Our target is SPT4, a transcription elongation factor from the yeast Debaryomyces hansenii. The site spans several strands, their neighbouring loops and some helical surface, and a 71-residue minibinder meets it mainly through four strands of its own.

Here is the target: MSARSERACMLCGIIQPFRKFVDFGCPNCESVLHFQDNEDNQVQDCTSPSFEGLVALGDETKSPGGERLRIDSFVAGLYAVKINGKLPPHIIGDLADQNISYRPRDGSAED

And here is the starting binder: SLFDEYVYNYLRNVKDRALAIYLDPYGLGVSKEEIRRDAERRYSDYVVEDVEVMNFSAGTVYFVELRRKPQ

Modelled complex:
Amino acid sequence: MSARSERACMLCGIIQPFRKFVDFGCPNCESVLHFQDNEDNQVQDCTSPSFEGLVALGDETKSPGGERLRIDSFVAGLYAVKINGKLPPHIIGDLADQNISYRPRDGSAED
Amino acid sequence: SLFDEYVYNYLRNVKDRALAIYLDPYGLGVSKEEIRRDAERRYSDYVVEDVEVMNFSAGTVYFVELRRKPQ
């Protein structure tokens, strides 16, 4: 278990305590990642306690975390620019079946 | 007020519970008590059960757990 409770959603980058992801899901990605509908493993596998580069998104602008999902109304919050860890392959496959392209937030040239 | 102008908020409902997220990106020094009072006023159909704070250099985020009042 990580020494910190704070985790970044690997898909949208929003930062919440682990328990909030478990109890309330992802504010941006619940329709896709379904944290509320799955076992606790989904949150453990699809959020990361290791992240860098924080950006506050509150005033609608072009958040680094928001552009990859094409979500027009990202919720106000803190977002990680770089996240250590990737979505599991079966989740990536599920996203692809829904025509959602996943780019890991690992700091590579295309992040 | 500065609160109304610069503190952003969002509400997510899950059954009879809800999570309100408050963001202070400007370092206004908003207290947990101020957040609780605003949540009680703004979400008057709910009882505030908890306020959790995350402090980072990029801003302060408050997670307010709410439960819908009985009818």

Every structure and verdict that follows is a computed view of the interface, with no laboratory measurement behind it. Each trial mutates the best design so far, which we call the reference.

We begin with R12Y, in the binder's first strand. If we build it in, the target is predicted to find a tighter partner. The arginine hydrogen-bonds to the backbone of target F24 and lies against E30, whereas the tyrosine rests on target F24 and P27. An aromatic ring probably suits this patch of phenylalanine and proline better than a flexible, charged chain does. We carry R12Y forward.

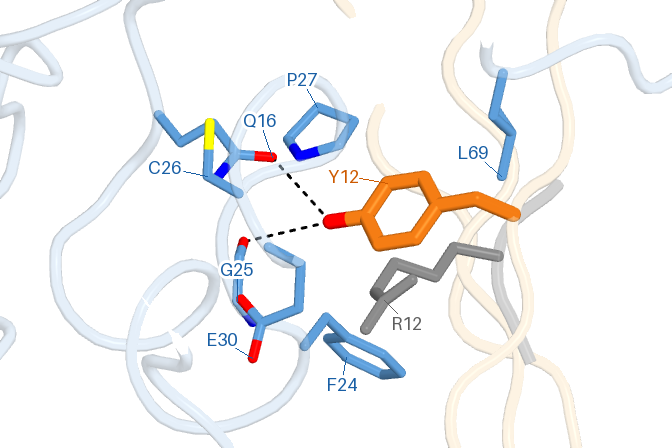
R12Y near target F24, P27 and E30, with the old side chain in gray, the new one in orange and target residues in blue. Each close-up shows one of several predicted models, with close polar atoms joined by dashes; the text counts only contacts that most of the models share.

Next comes M54L, in the third strand. Basically, it leaves predicted binding where it is. Methionine touches target E6, I15 and L78, while leucine touches E6 and P17. That looks like an even trade between hydrophobic side chains, and the reference stays.

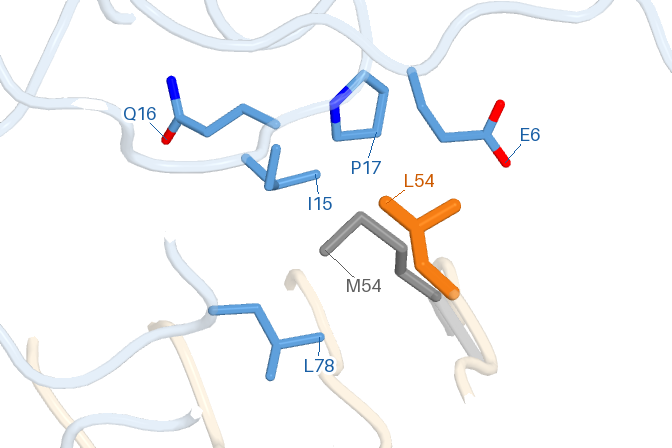
M54L beside target E6, I15, P17 and L78.

For Y6N+Y10H, the predicted call is no real difference. Binder position 6, in a helix, goes from having no stable partner to grazing target K62. At position 10, histidine leans on target V75 as tyrosine does, so a smaller ring seems to serve. Neither mutation is kept.

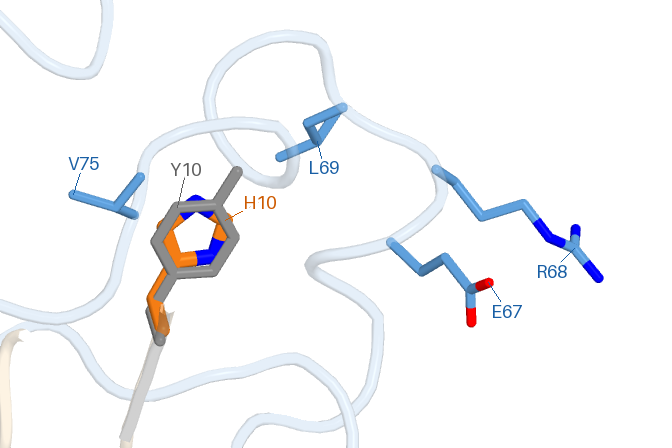
Y10H with target E67, R68, L69 and V75.

Benchmarked against the reference, A20G+M54L ranks slightly higher for predicted binding. The leucine again exchanges target I15 and L78 for P17, and binder E52 now meets P17 as well. Since M54L alone is neutral, the gain seems to need the glycine, alone or in combination. Yet binder position 20 makes no lasting contact before or after, so the reason is unclear. Both mutations join the reference.

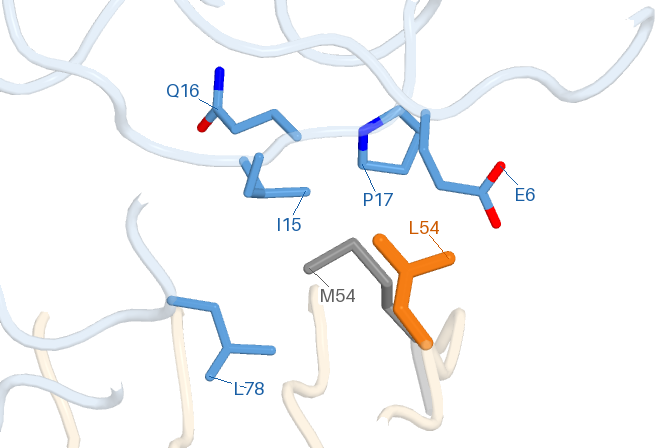
M54L, from A20G+M54L, among target E6, I15, P17 and L78.

If we put E65Y into the fourth strand, the target is expected to find a far looser partner. The glutamate lies against target K20 and F24 and forms a salt bridge with K20. With tyrosine, the binder can no longer be placed reliably. Losing the bridge, adding bulk, or both, presumably outweighs any relief from the nearby negative charge of target D23. We keep the glutamate.

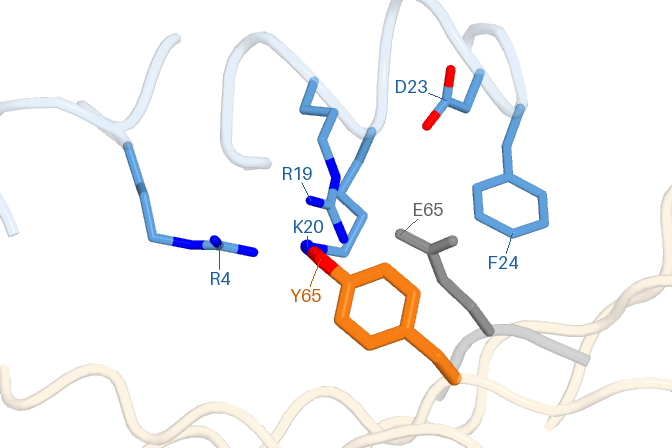
E65Y near target K20, D23 and F24.

Now Y8F+N13K, both in the first strand. Basically, the pair nudges modelled binding slightly upward. Without its hydroxyl, the ring at position 8 stays on target G58 and also reaches D59. Position 13 has no regular target partner as either residue. The ring may sit better on that loop, but we can't separate the two mutations. Both go forward.

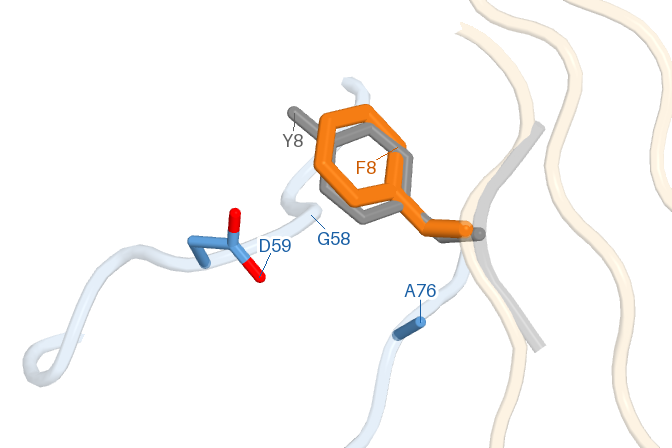
Y8F beside target G58, D59 and A76.

On V14L+L19H, the computed call is far worse. In the reference, binder V14 and L19 both press on target F24, and L19 also lies along K20. The variant has no trustworthy binding arrangement. A larger residue at 14 or a more polar one at 19 could upset this hydrophobic cluster, and we drop both.

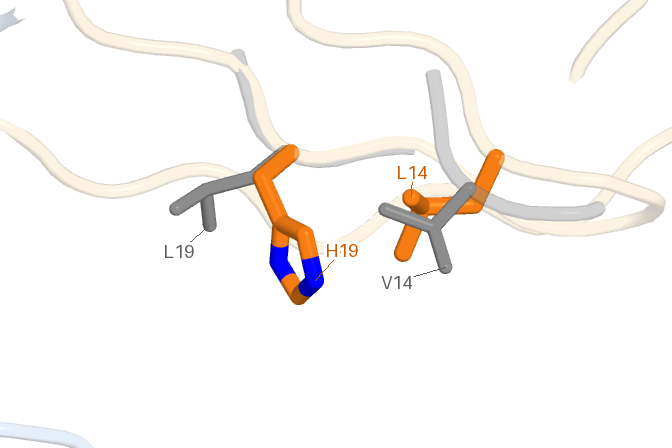
V14L+L19H, with the old binder laid onto the new pose and no target residue close enough to draw.

Set against the reference, A58Y+G59Y ranks lower for predicted binding. Here a loop leads into the fourth strand. Alanine 58 touches target L54, a contact its replacement loses. Glycine 59 only brushes target L78, whereas tyrosine there covers L54, A56 and L78. Meanwhile, binder L23 loses target L78 and binder I21 loses P27, so the new bulk may displace existing packing. The reference stands.

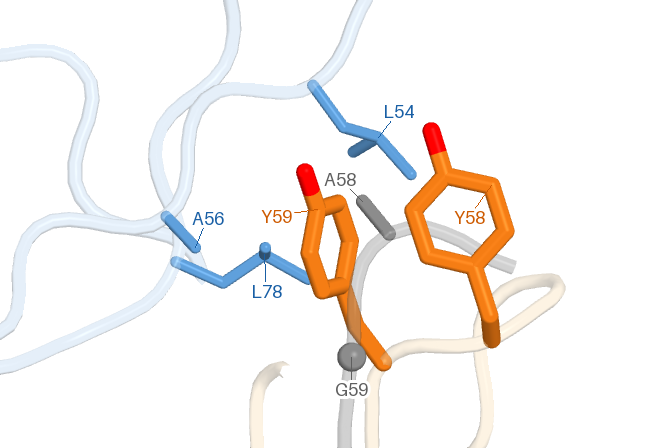
A58Y+G59Y with target L54, A56 and L78.

If A18Q goes into the second strand, the target is predicted to find a much looser partner. The alanine just skims target F24, and with glutamine no dependable pose emerges. Perhaps there is no room for a longer, polar chain, though so light a contact hardly explains the size of the loss. Alanine stays.

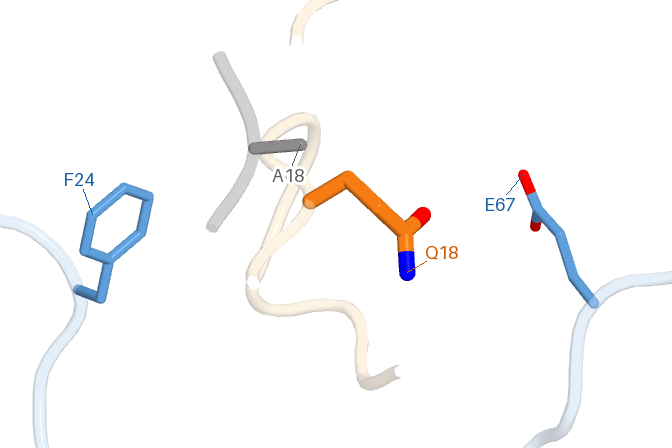
A18Q near target F24 and E67.

Then we have E52L, in the third strand. Basically, it pushes predicted binding downward. Leucine still touches target P17 but cannot form the glutamate's salt bridge with K20. Binder F63 also loses target K20, and binder F56 loses E6. The charge seems to help hold this region together, so we retain it.

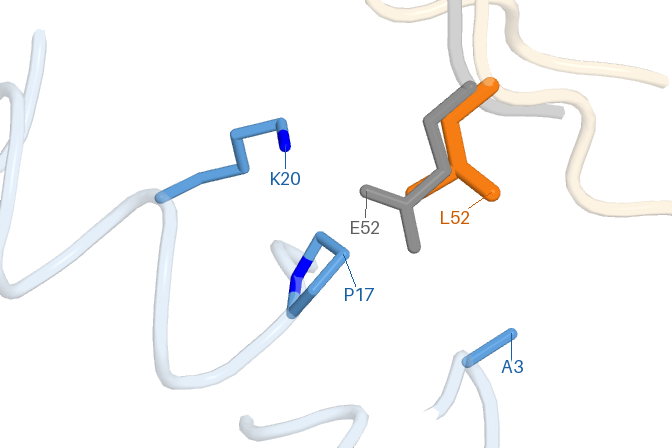
E52L beside target A3, P17 and K20.

For F63Y, in the fourth strand, the modelled call is worse. Either ring lies on target Q16, P17 and K20, and tyrosine adds a hydrogen bond to the backbone of I15. However, binder E52 comes off target P17, and binder I21 off P27. Accommodating the hydroxyl may shift the sheet, costing more than the bond returns. Phenylalanine remains.

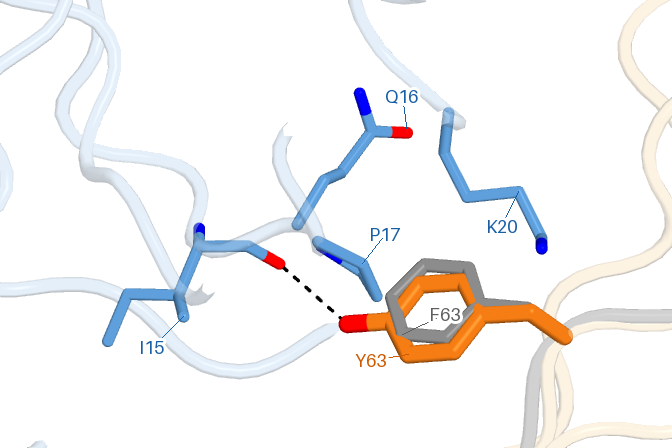
F63Y against target I15, Q16, P17 and K20.

Compared with the reference, Y12W+L19T ranks far lower for computed binding. By this stage, binder Y12 sits on target F24, C26 and P27 and hydrogen-bonds to the C26 backbone, while binder L19 covers K20 and F24. The variant's placement is too uncertain for us to read contacts. Tryptophan might be too large, or threonine too short and polar. We take neither.

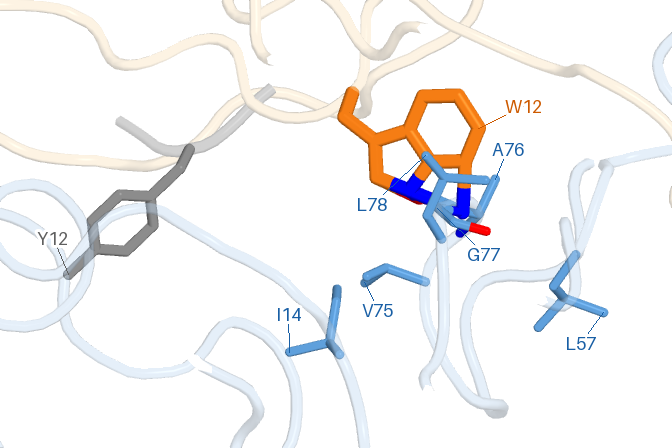
Y12W, with the old binder laid onto the new pose, near target L57, V75, A76 and L78.

If we introduce V14Y, the target is expected to find a looser partner. Valine touches target F24, but tyrosine meets Q36 instead, and binder Y12 loses its packing against C26. New contacts from binder E5 and F8 to target K62 apparently don't compensate. The spot beside F24 probably suits a compact side chain, and valine stays.

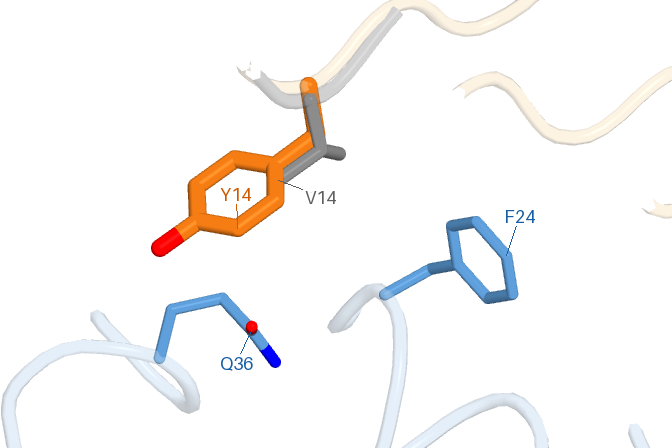
V14Y with target F24 and Q36.

Now take Y10K+G59M. Basically, it sends predicted binding sharply downward. Position 10 moves from target V75 to A76, and methionine settles on target L54 and L78, where glycine scarcely reaches L78. Binder Y12 leaves target F24, C26 and P27 for V75 and the backbone of A76. That suggests a shifted interface, which either mutation could cause, and both are discarded.

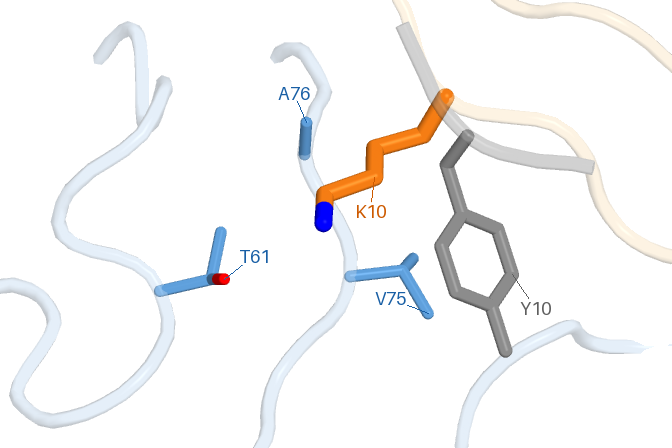
Y10K near target T61, V75 and A76.

Our best design is therefore Y8F+R12Y+N13K+A20G+M54L, predicted to bind far better than the start.

Its sequence is: SLFDEYVFNYLYKVKDRALGIYLDPYGLGVSKEEIRRDAERRYSDYVVEDVEVLNFSAGTVYFVELRRKPQ

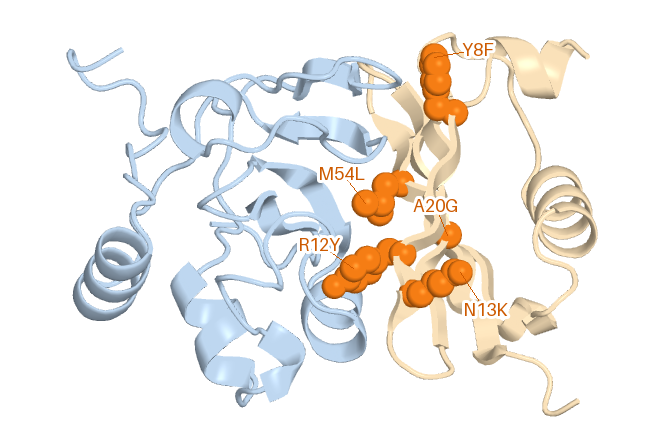
The final complex, with the target in pale blue, the binder in pale orange and side chains that differ from the start as orange spheres.

So what does this target want? Around target F24 and P27, the predictions favor tyrosine at binder position 12, supported by hydrophobic V14, L19 and I21 and a small residue at 18. At target K20, they favor the binder's glutamates 52 and 65, with phenylalanine at 63. Binder F56, V61 and L23 cover the hydrophobic patch around target L78, and rings at binder positions 8 and 10 rest on its loops. Binder position 54 accepts methionine or leucine.

The predictions discourage swapping either glutamate for a hydrophobic or aromatic residue, enlarging 14 or 18, and adding a hydroxyl at 63. Polar residues at 19 and bulky ones at 59 also fare poorly, though we see them only alongside other mutations. Across the site, a new contact is seldom predicted to pay when it displaces packing that is already there.